Scientist: The target is a hemoglobin-like oxygen-binding protein: MLNKLKSKLLGNDQQKGNYQSHLSPSQSPYDRMGKDKVMLLANAFYDEMENNTDAEELHSIHPQPMNAIRVKFFEFLSGWLGGPDLFAEKYGHPRLRARHLPFAIDHKMYEQWMLCMTIALDKVLADDPVLKADLRAKFDQLAAHMINQ

The starting design is a 76-residue minibinder: MIKLTPEERAALEYILKGQMPPMFYDPDDPEEAAAEAAIDIAAEIIERFSPEERAEYSRRKRAANRERRRRYRESR

The predicted pose of the binder on its target:
Amino acid sequence: MLNKLKSKLLGNDQQKGNYQSHLSPSQSPYDRMGKDKVMLLANAFYDEMENNTDAEELHSIHPQPMNAIRVKFFEFLSGWLGGPDLFAEKYGHPRLRARHLPFAIDHKMYEQWMLCMTIALDKVLADDPVLKADLRAKFDQLAAHMINQ
Amino acid sequence: MIKLTPEERAALEYILKGQMPPMFYDPDDPEEAAAEAAIDIAAEIIERFSPEERAEYSRRKRAANRERRRRYRESR
């Protein structure tokens, strides 16, 4: 089996009920984006965190340098967007809520996370505004779920 | 109040001193593996806290973030 770097067309897969959005059950966001755009999204997100002074609080709680985290975020996003579950294959289930409990994750960090992700989505999905809006909403739910303060 | 083993206490103190935890780790790097273990231990302990213990830990978590922010600003 080859890992493909190419984007996929809207397909005929029999993925039922995984998504409750305008997307068809047979085509995941990963299938529409392809591996390359998912990787670009992960990198654009961390580029923004590193360079946008409005994300300083969020950046300050991350290890430095952030080279390895970009790859692992891509691996998480792959599975989360309906592609290969690369993160779970290497590390097991992410347990995001539980692993954030030792750290104070407040509303400001959620806002900065969404700032970085919104800008990254604008850069990577400029040509697909419907998917961009859908993913922004899904990422908002994910980020809000991490708040523990 | 739950009782903590010395290892559990050390894990909480590592996190609360404002250390910068690796989000992803190299299992062959002992320092990164130790940090990952501390996060796992701390997460398990916190699930056992009473409401009062959780409130106190939350105050300490926020103080740790202030220290992380201070170090971040000094490094830039």

Where do they meet?

Colleague: The binder's three helices gather around target Pro102 and Phe103. Helix 2 also faces target Arg95 and Arg99, helix 3 runs past target Gln149 toward Glu56 and Glu57, and the loop after helix 1 reaches target Ile69 and Lys72. All structures and outcomes here are computed, not measured.

Scientist: Is the variant with Asp40→Ala and Arg62→Met better, worse or the same as the starting binder?

Colleague: Better, by prediction, and it becomes the best design so far. In helix 2, Ala40 gives up salt bridges to target Arg95 and Arg99. In helix 3, Met62 trades a hydrogen bond to target Gln149 for packing against that residue and Ala104. A nonpolar chain may suit that spot, but neither substitution can be credited alone.

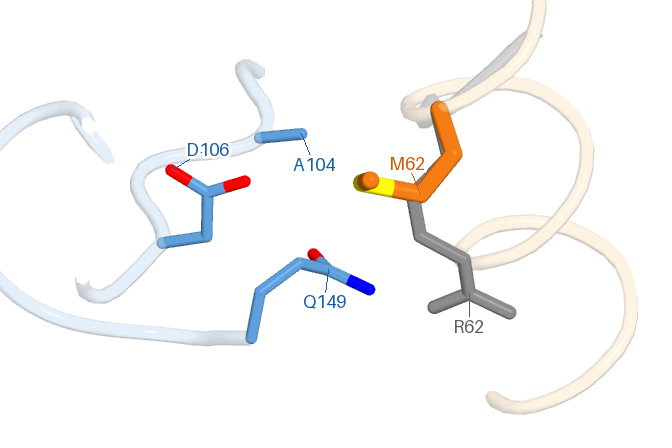
Binder Arg62→Met, with the old side chain gray, the new one orange, and target Ala104, Asp106 and Gln149 blue. In every panel, a dashed line is a polar contact in that particular model; some don't hold up in repeat predictions, and the text doesn't count them.

Scientist: Were the binder to carry Phe24→Glu, how would it fare?

Colleague: Likely far worse. This loop phenylalanine rests against target Lys72, Phe73, Phe76 and Phe87, a largely aromatic patch that probably suits a carboxylate poorly. The variant cannot be placed reliably, so its contacts are unknown.

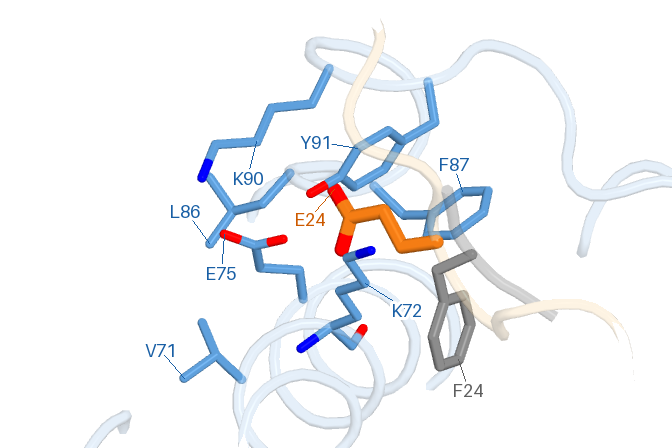
Phe24→Glu, overlaid on the earlier pose, near target Lys72, Phe87 and Tyr91.

Scientist: What is the expected effect of Tyr25→Val, Ala40→Asp and Lys61→Arg?

Colleague: They are expected to enhance binding, and all three carry forward. In helix 3, Arg61 keeps lysine's hydrogen bonds to target Gln149 and the Leu101 backbone, and adds one to the Asn148 backbone. Asp40 restores the salt bridge to target Arg95, while loop position 25 only grazes the target either way. The added polar contacts plausibly help, though this variant cannot separate their contributions.

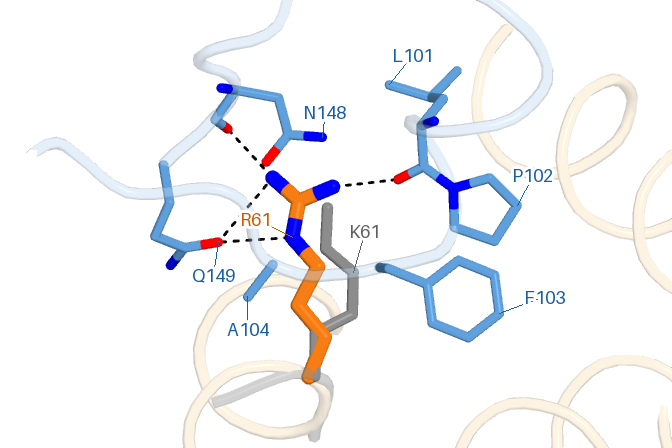
Lys61→Arg beside target Leu101, Asn148 and Gln149.

Scientist: Is Met23→Trp better, worse or the same?

Colleague: About the same in the predictions, so methionine stays. In the loop, Met23 touches target Leu96 and makes a backbone hydrogen bond to Arg99. Trp23 lies against target Ile69, Leu96 and His100, but binder Phe24 loses target Phe73 and Phe76. The gains and losses may cancel.

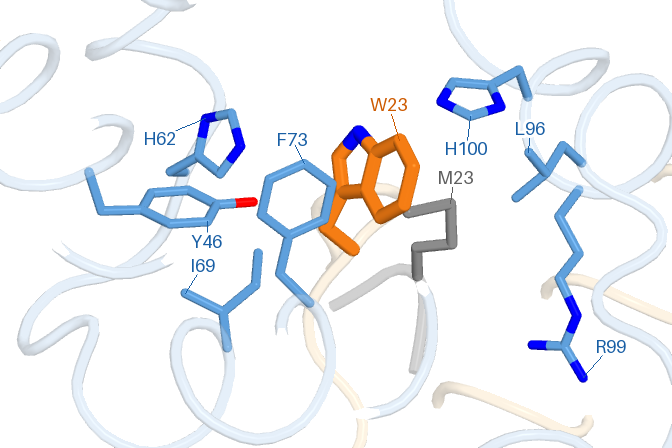
Met23→Trp among target Ile69, Leu96 and His100.

Scientist: How would the binder fare with Pro22→Val?

Colleague: Likely better, and valine is kept. Proline touches target Pro63 and makes a backbone hydrogen bond to Arg99. Valine instead sits against target Ile61, while binder Pro21 takes over the contact with target Pro63 and binder Met20 loses contacts. That exchange does not clearly explain the gain, though removing proline's constraint may let the loop settle differently.

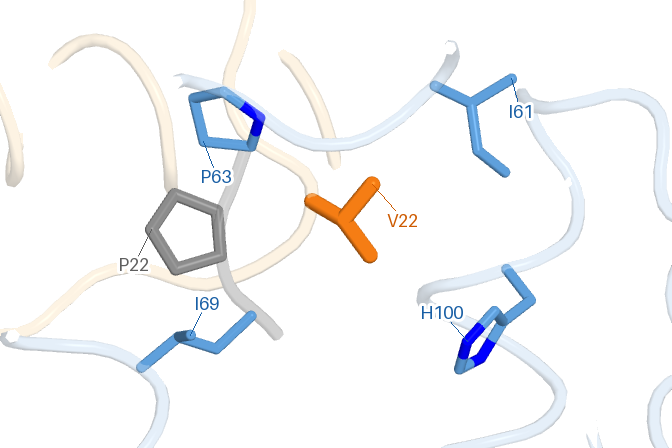
Pro22→Val near target Ile61 and Pro63.

Scientist: What should I expect from Met23→Glu, Ile39→Tyr and Met62→Glu?

Colleague: Much weaker predicted binding. Glu23 leaves target Ile69 and Lys72 to hydrogen-bond with His100. Tyr39, in helix 2, keeps target Phe103 but loses Arg99, and Glu62 keeps target Gln149 but loses Ala104. Replacing nonpolar packing with charges may be costly, but the blame cannot be divided.

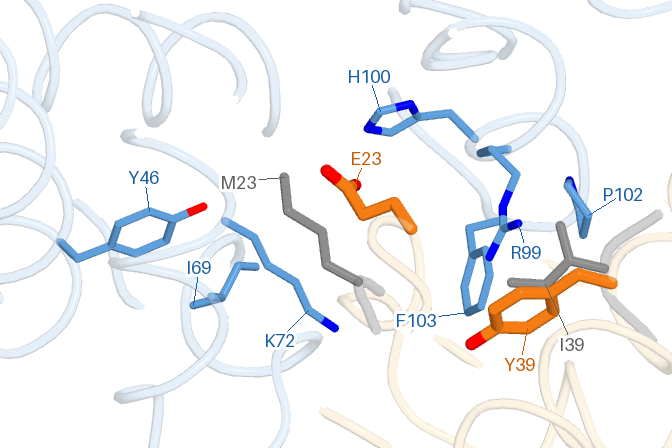
Met23→Glu and Ile39→Tyr with target Ile69, Arg99, His100 and Phe103.

Scientist: Is Val25→Met with Arg61→Leu better, worse or the same?

Colleague: Far worse, as modelled. Position 25 goes from touching target Ala68 to only glancing contacts. Leu61 lies against target Pro102, Phe103 and Ala104, but its side chain cannot make arginine's hydrogen bonds, which may account for the loss.

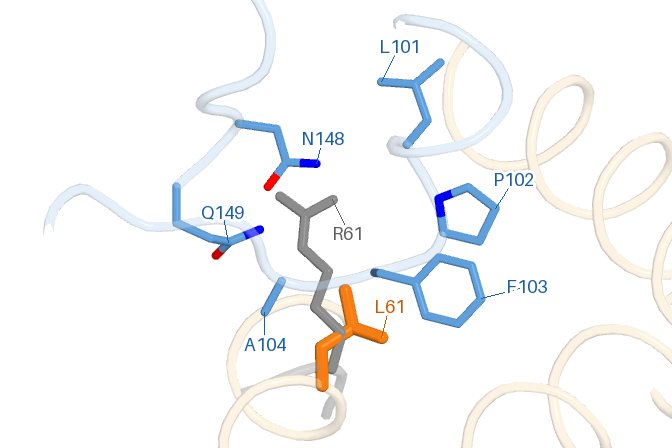
Arg61→Leu beside target Pro102, Phe103 and Ala104.

Scientist: Were it to carry Arg61→Thr, how would it compare?

Colleague: Likely worse. Threonine touches only target Ala104. Although polar, it seems too short to reach arginine's partners, target Leu101, Asn148 and Gln149.

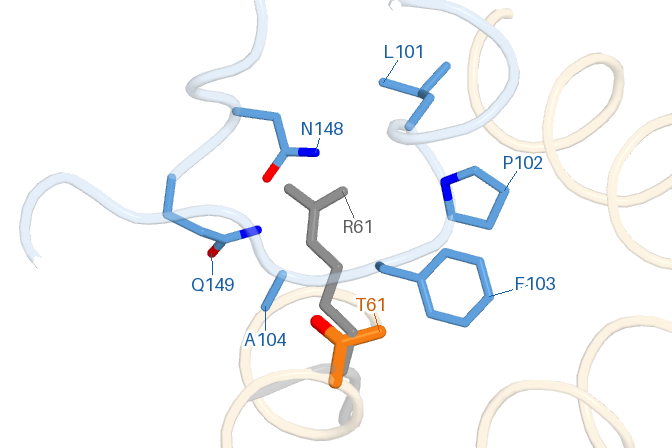
Arg61→Thr with target Leu101, Ala104, Asn148 and Gln149.

Scientist: Briefly, what is the expected effect of Ile39→Glu?

Colleague: It is expected to diminish binding sharply. Isoleucine nestles against target Arg99 and Phe103. Glutamate might seem a good partner for that arginine, but the result suggests that nonpolar packing matters more here. No dependable pose emerges to confirm this.

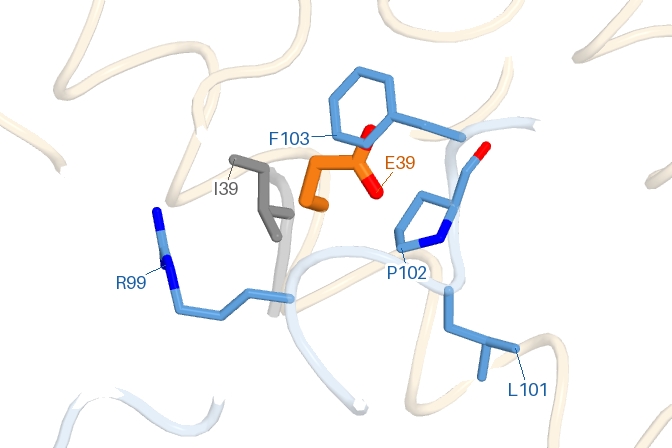
Ile39→Glu, overlaid on the earlier pose, near target Arg99 and Phe103.

Scientist: Is Arg68→Lys better, worse or the same as the best design so far?

Colleague: Worse, by prediction. This helix 3 arginine spans target Ile61 and Phe103, whereas lysine touches only Ile61. The charge is unchanged, so arginine's reach and flat guanidinium group probably make the difference.

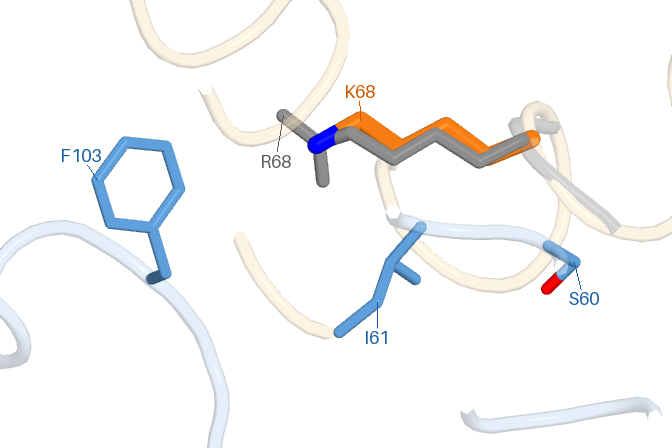
Arg68→Lys beside target Ser60, Ile61 and Phe103.

Scientist: How would a variant with Glu36→Lys, Arg61→Leu and Arg76→Thr fare?

Colleague: Likely far worse. In helix 2, Lys36 turns a salt bridge with target Arg99 into a close approach of like charges. Leu61 again forfeits the hydrogen bonds, and the binder's last residue loses only faint contact with target Glu50 and His59. The first two look chemically costlier, but their effects are mixed together.

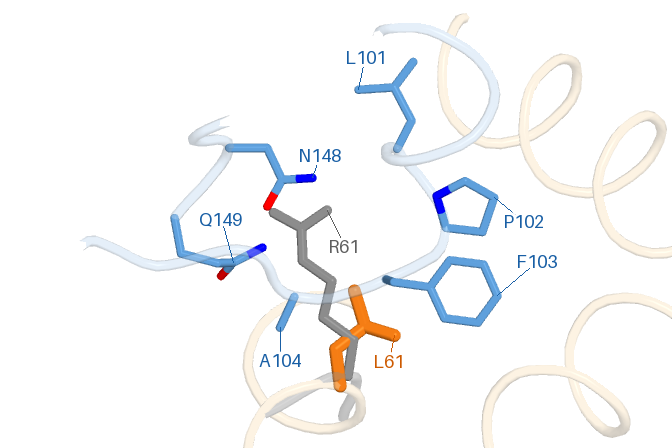
Arg61→Leu near target Leu101, Pro102 and Gln149.

Scientist: What effect is expected from Arg61→Lys alone?

Colleague: A large drop in predicted binding. Lysine keeps the charge and the hydrogen bond to the target's Leu101 backbone, but loses those to Asn148 and Gln149. Arginine's several donors apparently bridge both target segments, which supports a role for it in the earlier three-substitution gain.

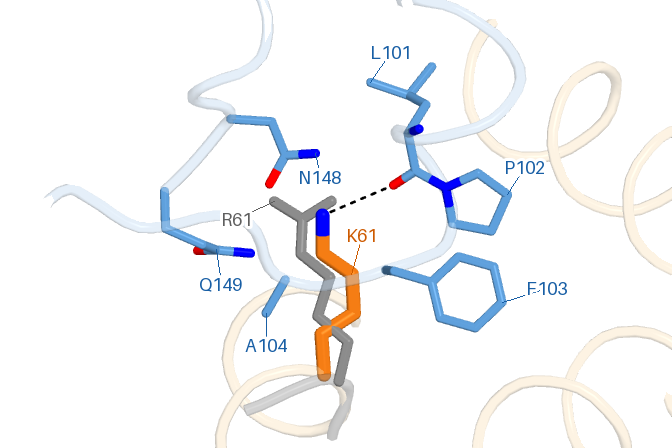
Arg61→Lys beside target Leu101, Asn148 and Gln149.

Scientist: And is Arg61→Leu by itself better, worse or the same?

Colleague: Far worse in the predictions. Packing against target Pro102, Phe103 and Ala104 does not seem to replace the hydrogen bonds, so leucine alone could explain both earlier losses that include it. The contacts do not explain why threonine costs less than leucine or lysine.

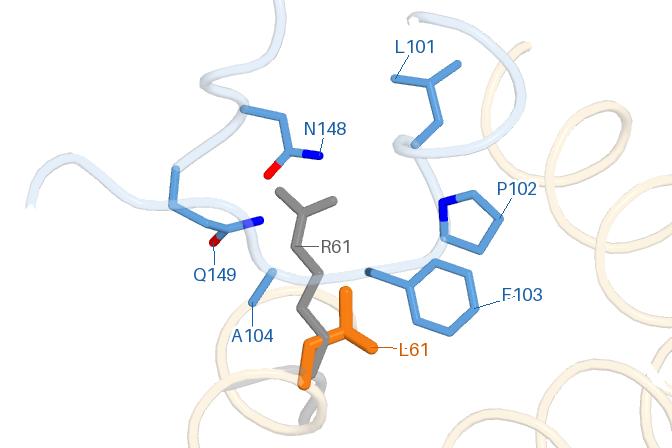
Arg61→Leu with target Pro102, Phe103, Ala104 and Asn148.

Scientist: Were the binder to carry Glu47→Tyr, Tyr57→Lys and Arg73→Glu, how would it fare?

Colleague: Likely far worse, with no trustworthy structure to inspect. Beforehand, Glu47 in helix 2 touches target Leu101. In helix 3, Tyr57 rests on target Pro102 and hydrogen-bonds to its backbone, while binder Arg73 has no lasting contact. Losing that tyrosine is a plausible but unisolated cause.

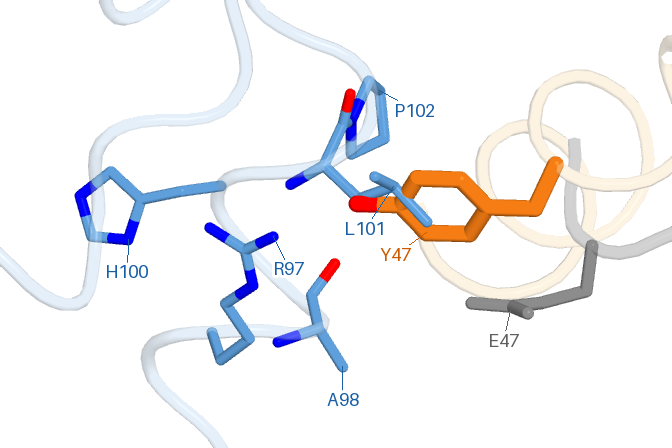
Glu47→Tyr, overlaid on the earlier pose, near target Ala98 and Leu101.

Scientist: What is the expected effect of Met23→Trp on the best design so far?

Colleague: It is expected to enhance binding, and it is kept. Here methionine touches target Ile69 and Lys72. Tryptophan keeps both, adds target Phe73, Phe76, Phe87 and Leu96, and hydrogen-bonds to Tyr46, a good match for a large ring with a donor. Its backbone also bonds to target Lys72. Only Pro22→Val distinguishes this from the earlier, neutral tryptophan variant, so valine probably lets the ring enter this pocket.

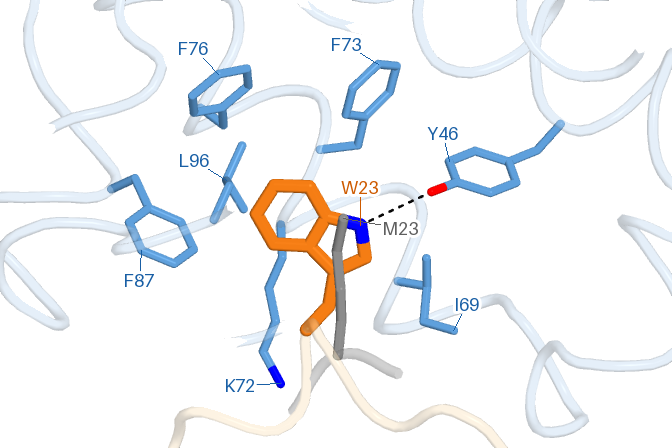
Met23→Trp among target Tyr46, Phe73, Phe76 and Phe87.

Scientist: Is the variant with Met20→Gly, Arg61→Tyr and Met62→Gln better, worse or the same?

Colleague: Far worse, as predicted, and its placement is uncertain. Glycine removes a loop side chain that lies against target Ile61, His100 and Phe103. Tyrosine replaces the bridging arginine, and glutamine puts a polar group where methionine meets target Ala104 and Gln149. Any of them could contribute.

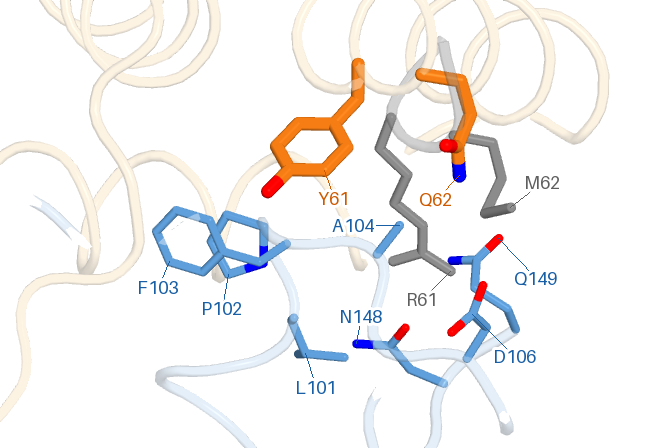
Arg61→Tyr and Met62→Gln near target Leu101, Ala104 and Gln149.

Scientist: How would it fare with Asp26→Leu and Arg69→Gln?

Colleague: Likely far worse. Loop position 26 shifts from target Tyr91 to Ala68. In helix 3, Gln69 still touches target Glu57 but lacks arginine's salt bridges to Glu56 and Glu57. Lost charge pairing is a reasonable explanation, though the loop change may also matter.

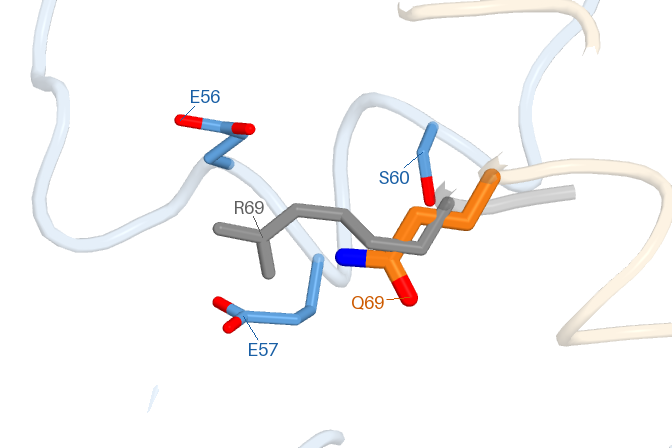
Arg69→Gln beside target Glu56, Glu57 and Ser60.

Scientist: Which design is best overall?

Colleague: The one carrying Pro22→Val, Met23→Trp, Tyr25→Val, Lys61→Arg and Arg62→Met, with Asp40 restored. It is predicted to bind far better than the start, with a confidently modelled interface. Its sequence is: MIKLTPEERAALEYILKGQMPVWFVDPDDPEEAAAEAAIDIAAEIIERFSPEERAEYSRRRMAANRERRRRYRESR

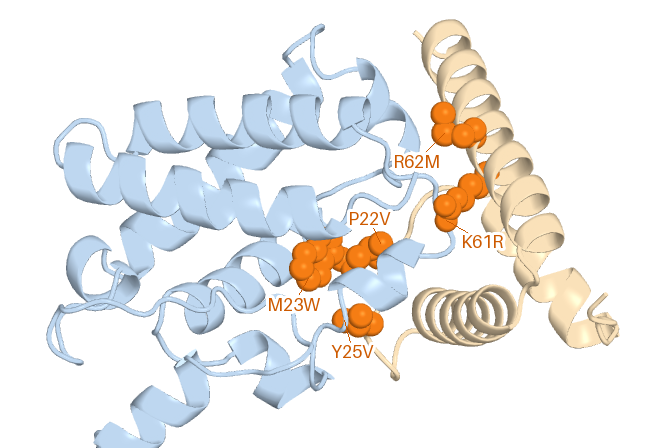
The final complex, with the target pale blue, the binder pale orange, and side chains that differ from the start as orange spheres.

Scientist: So what does this target want from a binder?

Colleague: The predictions favor arginine at binder position 61, bonding to the target's Leu101 and Asn148 backbones, and tryptophan at 23 in the aromatic pocket, provided valine rather than proline precedes it. They also favor nonpolar side chains at binder positions 24 and 39, and arginine over lysine at 68.

With less certainty, since the evidence comes from combined substitutions, they favor binder Met20, Tyr57 and Met62 for packing, an acid at 36 facing target Arg95 and Arg99, and arginine at 69 facing target Glu56 and Glu57. They argue against glutamate at the nonpolar contacts, positive charge beside target Arg99, and treating lysine as interchangeable with arginine.